# A nanobody against the strands of an ACT domain

How do you grip a surface where opposite charges and greasy side chains sit side by side? That was the problem posed by our target, a bacterial ACT domain-containing protein. Its site consisted mostly of strands, with arginines and glutamates scattered among valines, leucines and isoleucines.

Here is the target: MAIRTALTLRLENTLGALDRVCQALARENANIIGMSLEGTGVLLLVADNPVHVAGLLRNRDYIVEEREVLYVTVSNGPGGVSAAARLLSQAGVNIEYAFATAGSEQEMAALVVVVEDAQRAAAAAGM

And here is the starting nanobody: QVQLQESGGGLVQAGGSLRLSCKASGITSSILITTWYRQAPGKERELVALIWSSGETGTVDSVKGRFTISRDNVQNTVYLEMNNLKPEDTAVYYCNAVLRRRSGEYWGQGTQVTVSS

Folding the sequences together gives this model.
Amino acid sequence: MAIRTALTLRLENTLGALDRVCQALARENANIIGMSLEGTGVLLLVADNPVHVAGLLRNRDYIVEEREVLYVTVSNGPGGVSAAARLLSQAGVNIEYAFATAGSEQEMAALVVVVEDAQRAAAAAGM
Amino acid sequence: QVQLQESGGGLVQAGGSLRLSCKASGITSSILITTWYRQAPGKERELVALIWSSGETGTVDSVKGRFTISRDNVQNTVYLEMNNLKPEDTAVYYCNAVLRRRSGEYWGQGTQVTVSS
């Protein structure tokens, strides 16, 4: 388990808003390892180089917040996610939401876990 | 579980200033983002400024340097200070909140800002 910097921004509720962000990321060859878009327009991105990606998005006038999240490598089998969820639950960590990264045929996946305080959550879980 | 009430709108001459307030009640500690939107007649609603629970803020280019968003955590109130107002700033201004623990958003009723030339 590690703490990573995720980028959050709020998209306008218009057609093509996600496409425009993705085109900007592609033009700059940004490597996004996780993405979540909520119905409210909140977009969360996990990137290999969050500082670079934040800069390129800000240069395009996106309002970007840097936010710490938990990044948990799990077995890509049924028990992996359950074990991670149990560990966090036993540590008293309140999960705001979570998602797995897009996977291939890998034996491992990453679980991105959004919590109120990632540093405190990691410490509570002995990580 | 969050209610938002805007105030501070009105009629002002071009070049003037207004301060909008968005007072939140209910479970306000769960707010992740507070956003000001505006909607002029016949136009789509557009984002103007936002403040994250971290305190980080931003404004869109059309109001940068003229509008400032801020928060008073004691009063549970988010402000939009609008300076050097222009006729094109005329709109109904809406406050919006997004919560940490729920997918969902809450809207105020809006406050009219009218900037005369």
């Amino acid at each position: 388990m590690a703490i990573r910097t995720a980028l959050t921004l709020r998209l306008e509720n218009t057609l093509g808003a996600l496409d425009r962000v993705c085109q900007a990321l592609a033009r700059e060859n940004a490597n996004i390892i996780g993405m979540s878009l909520e119905g409210t327009g909140v977009l969360l991105l996990v990137a290999d180089n969050p500082v670079h990606v934040a800069g390129l998005l800000r240069n395009r006038d996106y309002i970007v917040e840097e936010r710490e999240v938990l990044y948990v490598t799990v077995s890509n089998g049924p028990g992996g996610v359950s074990a991670a969820a149990r560990l966090l639950s036993q540590a008293g960590v309140n999960i705001e939401y979570a998602f797995a990264t897009a996977g291939s045929e890998q034996e491992m996946a990453a679980l991105v876990v959004v919590v109120e305080d990632a540093q405190r959550a990691a410490a509570a879980a002995g990580m | 579980q969050v209610q938002l009430q805007e105030s501070g709108g009105g009629l002002v001459q071009a070049g003037g200033s207004l301060r909008l307030s968005c007072k939140a009640s209910g479970i306000t500690s769960s707010i992740l983002i507070t956003t000001w939107y505006r909607q002029a007649p016949g136009k789509e609603r557009e984002l103007v400024a936002l403040i994250w629970s971290s305190g980080e803020t931003g404004t869109v280019d059309s109001v940068k340097g003229r509008f400032t968003i801020s928060r008073d955590n004691v009063q549970n109130t988010v402000y939009l200070e609008m300076n050097n107002l222009k006729p094109e700033d005329t709109a109904v201004y809406y406050c919006n909140a997004v919560l940490r623990r729920r997918s969902g958003e809450y809207w105020g009723q809006g406050t009219q800002v009218t900037v005369s030339s």

Every structure and outcome here was computed from models of the complex, and none was measured. Numbering runs sequentially along each chain, without an antibody scheme.

At the start, the binder's Thr35, Tyr37 and Asn96 hydrogen-bonded to target Arg10, and its Glu105 added a salt bridge. In the binder's CDR2 loop, Leu50 rested on target Ile63, while Trp52 covered target Thr8, Leu9 and Glu65. In CDR3, Arg100 paired with target Glu96. A script then chose mutations, applying each set to the running best.

## CDR2 and the strand around target Ile63

Let's begin with Leu50→Val/Gly58→Tyr, whose predicted effect was strongly negative. Binder Leu50 had leaned on target Ile63, and Gly58 had grazed it. The mutant could not be placed reliably on the target, so I can't say whether the shorter side chain or the bulkier one was responsible.

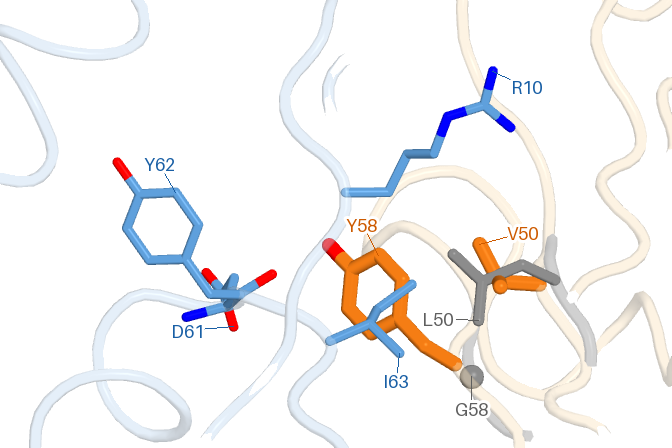
Leu50→Val/Gly58→Tyr is laid onto the earlier pose, with old side chains in gray, new ones in orange, and target Arg10, Asp61, Tyr62 and Ile63 in blue. In every panel, a dashed line is a polar contact in that particular model; the discussion ignores those that don't recur across predictions.

Thr59→Trp underperformed the starting design in silico. The binder's threonine had only brushed target Ile63, and with tryptophan no dependable binding arrangement emerged. Perhaps the large ring was hard to accommodate there.

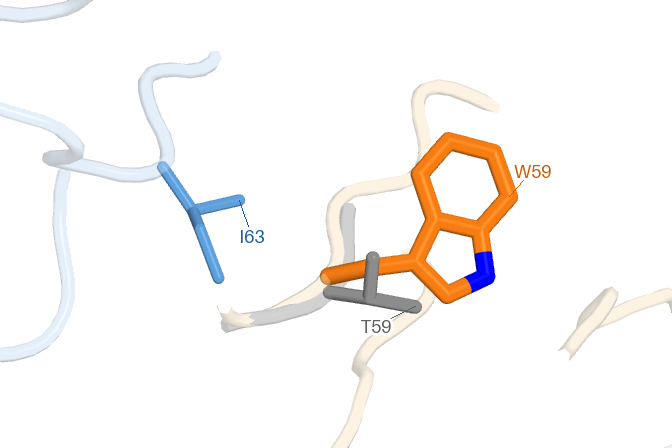
Thr59→Trp is shown beside target Ile63.

With Thr57→Asn, the modelled interface improved greatly, and this mutant became the running best. Both side chains merely skimmed target Ile63, so their own contacts don't explain it. Elsewhere, though, binder Ile33 and Tyr37 settled against target Arg10, and binder Trp52 gained a hydrogen bond to the backbone of target Ile63. Asparagine tolerates backbone shapes that threonine disfavors, so it may have let the loop seat differently.

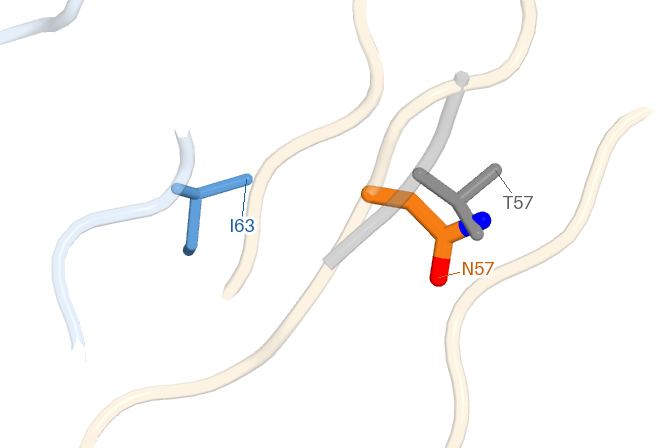
Thr57→Asn is shown with target Ile63.

## The charged side chains around target Arg10, Glu65 and Glu96

Ile33→Val/Ser54→Arg was expected to enhance affinity, and both mutations were carried forward. Binder Val33 only grazed target Arg10 and Val42, where isoleucine had pressed on Arg10. Binder Ser54 had hydrogen-bonded to target Glu65; arginine held that residue through a backbone hydrogen bond and also reached the backbone of target Glu116, despite approaching the target's positive Arg67.

Binder Leu32, Trp52 and Glu56 also gained packing against target Val42, Arg10 and Glu65, respectively. A long, positive side chain plausibly suited these glutamates, though the two mutations weren't separated.

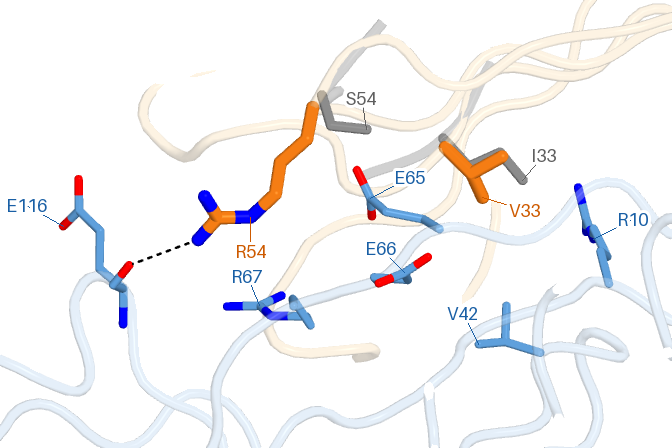
Ile33→Val/Ser54→Arg appears among target Arg10, Val42, Glu65, Glu66, Arg67 and Glu116.

With Leu50→Tyr/Arg100→Leu, the modelled interface deteriorated sharply. Binder Tyr50 touched target Arg10 as well as Ile63, and binder Leu100 lay against target Arg67, Glu96, Val114 and Glu116. New hydrogen bonds even appeared elsewhere. But the salt bridge to Glu96 was gone, and binder Leu32 left target Val42. Covering charged groups with leucine may have cost more than the packing returned, although the tyrosine could also have been at fault.

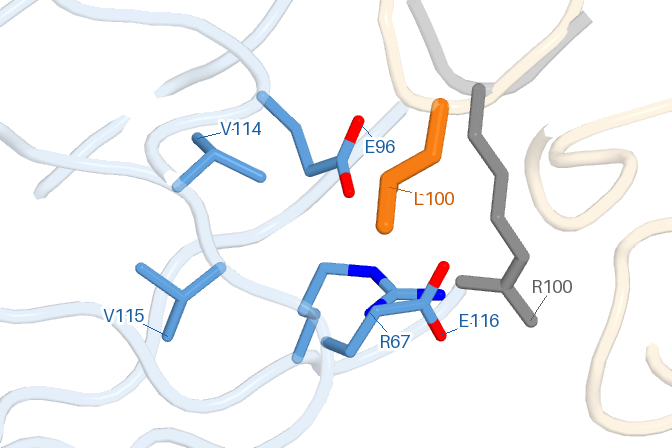
Arg100→Leu is shown with target Arg67, Glu96, Val114, Val115 and Glu116.

Val33→Phe/Arg100→Glu underperformed the running best by a wide margin in silico. The phenylalanine made fuller contact with target Arg10 and Val42, but the glutamate found no stable partner. Binder Trp52 also came off target Arg10, and binder Arg101 lost its hydrogen bond to target Asn94. Reversing the charge that had paired with target Glu96 was a likely cost, though I can't separate it from the added ring.

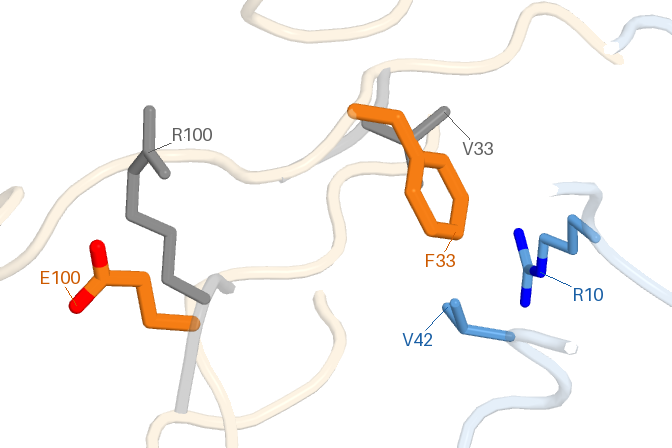
Val33→Phe/Arg100→Glu is shown with target Arg10 and Val42, the old binder laid onto the new pose.

For Arg54→Asp, the predicted effect was large and negative. Aspartate still touched target Glu65, but the arginine's hydrogen bonds disappeared, as did binder Glu56's packing on that glutamate. Because this was a single mutation, we can assign the loss to this position. Repulsion between neighboring acids is the natural reading.

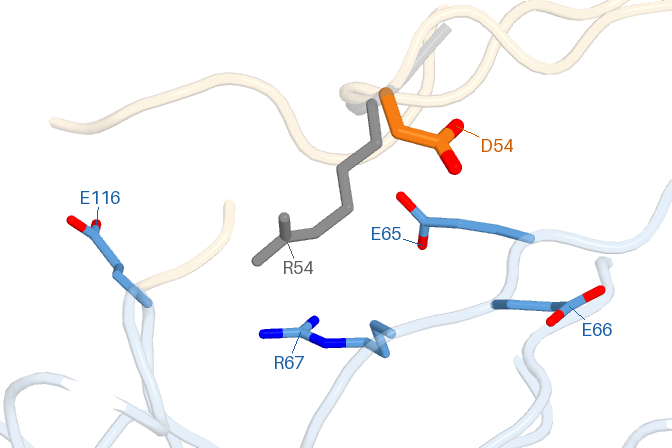
Arg54→Asp appears with target Glu65, Glu66, Arg67 and Glu116.

Glu56→Asp/Glu105→Trp was expected to reduce affinity. The binder's shorter Asp56 kept contact with target Glu65 but gave up target Val64 and a salt bridge to target Arg58. Binder Trp105 still lay against target Thr40 but could not pair with target Arg10. Each mutation removed a charge pair, and either loss might have mattered.

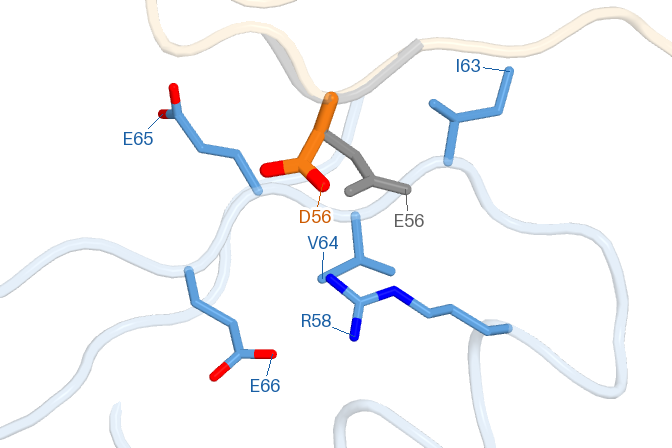
Glu56→Asp is shown with target Arg58, Ile63, Val64, Glu65 and Glu66.

Now take Glu105→Lys, with which the modelled interface deteriorated severely. Contact with target Thr40 survived, but a positive charge now sat beside target Arg10, and binder Arg54 lost its backbone hydrogen bond to target Glu65. Together with the tryptophan mutant, this suggested that the acid was valuable and that reversing its charge cost more than removing it.

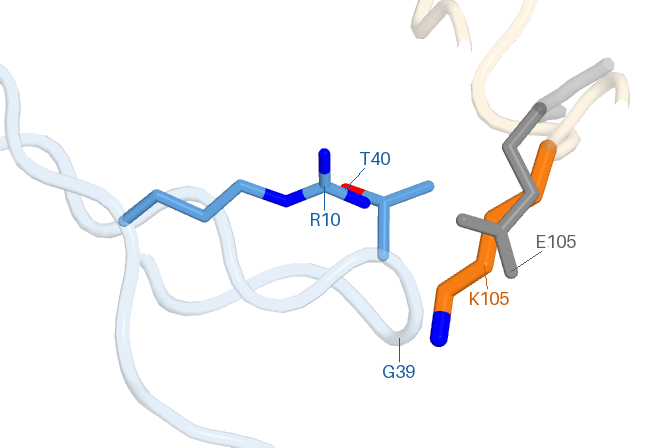
Glu105→Lys is shown near target Arg10, Gly39 and Thr40.

## CDR3 and the patch around target Val42

Arg102→Met/Gly104→Glu outperformed the running best in silico and took its place. Binder Arg102 had rested on target Glu38 and Tyr97. Methionine kept Tyr97, reached target Val42 and Leu44, and made a backbone hydrogen bond to target Thr40. Binder Glu104, like the glycine, hardly met Thr40.

Binder Val98 also gained target Val42, while binder Leu32, Glu56 and Arg101 gave up contacts. A flexible, nonpolar chain on a greasy patch seemed the likelier explanation, but the glutamate may have contributed.

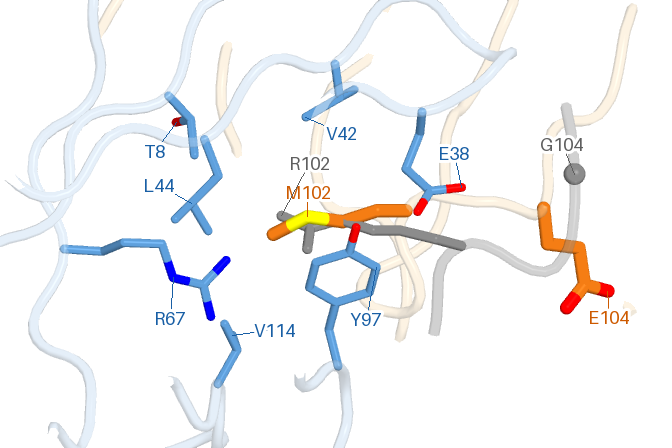
Arg102→Met/Gly104→Glu appears with target residues including Glu38, Val42, Leu44 and Tyr97.

## The loops facing target Glu65 and Arg67

For Thr34→Ile/Glu56→Val, the predicted effect was neutral, so the running best stayed. Neither side chain at binder position 34 engaged the target consistently. At position 56, contact shifted from target Val64 to Glu65. The binder's glutamate was no longer bridging to target Arg58 in the running best, which may be why it could be spared.

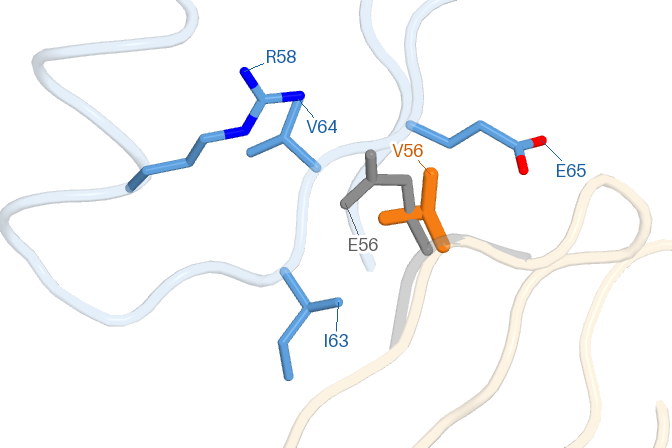
Glu56→Val is shown with target Arg58, Ile63, Val64 and Glu65.

Thr34→Ile/Arg100→Lys performed about level with the running best in silico and was not kept. Binder position 34 again had no lasting contact. The lysine stayed against target Glu96 and formed its salt bridge with target Glu116 instead, while binder Leu32 regained target Val42. Unlike leucine and glutamate, lysine preserved the positive charge, which probably explained the tolerance.

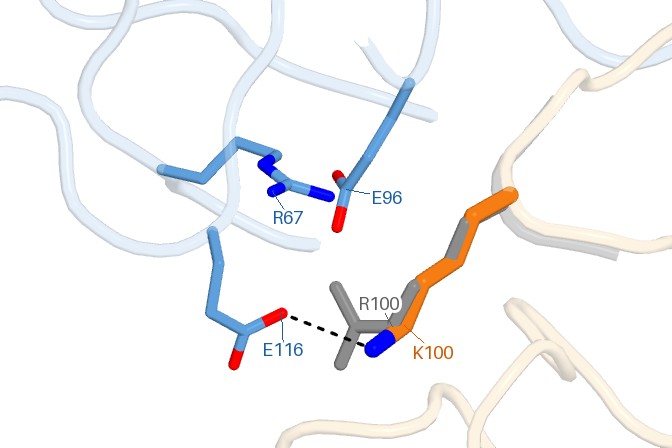
Arg100→Lys appears with target Arg67, Glu96 and Glu116.

Glu56→Val alone left the expected affinity essentially unchanged, and it too was set aside. The valine again traded target Val64 for Glu65. With no accompanying mutation, this was more direct evidence that the binder did not depend on an acid here.

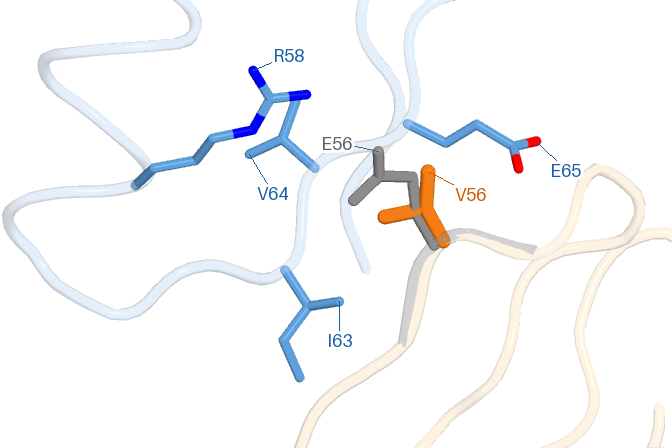
Glu56→Val is drawn beside target Arg58, Ile63, Val64 and Glu65.

## The nonpolar contacts at target Ile63 and Val42

Leu32→Val/Leu50→Trp had a strongly negative predicted effect. Binder Leu32 had made only glancing contact with target Val42, Glu65 and Arg67, whereas binder Leu50 had sat against target Ile63. The mutant gave no trustworthy pose to inspect. Smaller and larger replacements for Leu50 had now fared badly, hinting at a close fit, but each came with another mutation.

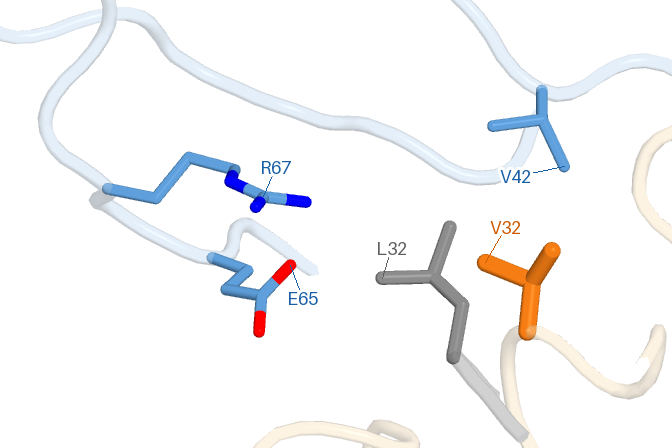
Leu32→Val is shown with target Val42, Glu65 and Arg67.

Val98→Tyr/Met102→Gly was expected to reduce affinity greatly. The tyrosine touched target Thr40 and Val42, as valine had, but glycine kept none of the methionine's contacts. Binder Tyr37 and Leu47 also lost their packing on target Arg10 and Glu12, respectively. The uncovered patch, the bulky ring or both may have unsettled the binder.

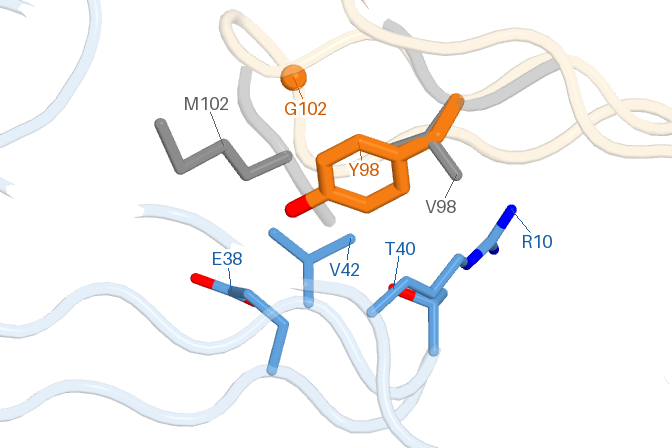
Val98→Tyr/Met102→Gly appears with target Arg10, Glu38, Thr40 and Val42, the old binder laid onto the new pose.

With Arg54→Ser/Met102→Gly, the modelled interface deteriorated. Serine hydrogen-bonded to target Glu65 but lacked the bond that arginine by then made to the backbone of target Glu66. Glycine again held nothing, and binder Val98 slipped off target Val42. Both glycine mutants were consistent with a useful methionine, though neither isolated it.

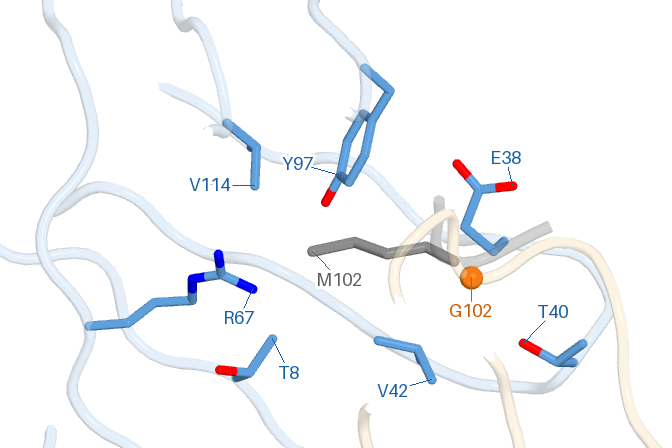
Met102→Gly is shown with target residues including Thr40, Val42 and Tyr97.

## The whole interface

The overall best carried Ile33→Val/Ser54→Arg/Thr57→Asn/Arg102→Met/Gly104→Glu. It far outperformed the starting nanobody in silico, with a confidently modelled interface.

Here is its sequence: QVQLQESGGGLVQAGGSLRLSCKASGITSSILVTTWYRQAPGKERELVALIWSRGENGTVDSVKGRFTISRDNVQNTVYLEMNNLKPEDTAVYYCNAVLRRMSEEYWGQGTQVTVSS

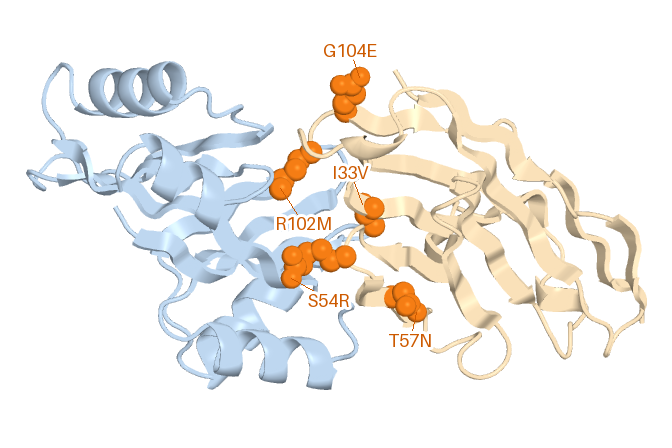
The final complex shows the target in pale blue and the binder in pale orange, with side chains that differ from the start as orange spheres.

So what did this target want? The predictions favored surrounding target Arg10 with hydrogen bonds from binder Thr35, Tyr37 and Asn96, plus an acid at position 105. Along the target's Ile63 strand, they favored keeping binder Leu50 and Trp52, with asparagine at 57 apparently helping indirectly. Facing the target's glutamates, they leaned toward arginine at binder position 54 and arginine or lysine at 100. Over target Val42 and Leu44, they favored nonpolar cover from binder Val98 and Met102.

Binder positions 34 and 56 showed some latitude. The clearest things to avoid were an acid at 54, a positive charge at 105 and tryptophan at 59. On the weaker evidence of paired mutations, the predictions also discouraged replacing Leu50, removing the positive charge at 100 or cutting 102 back to glycine.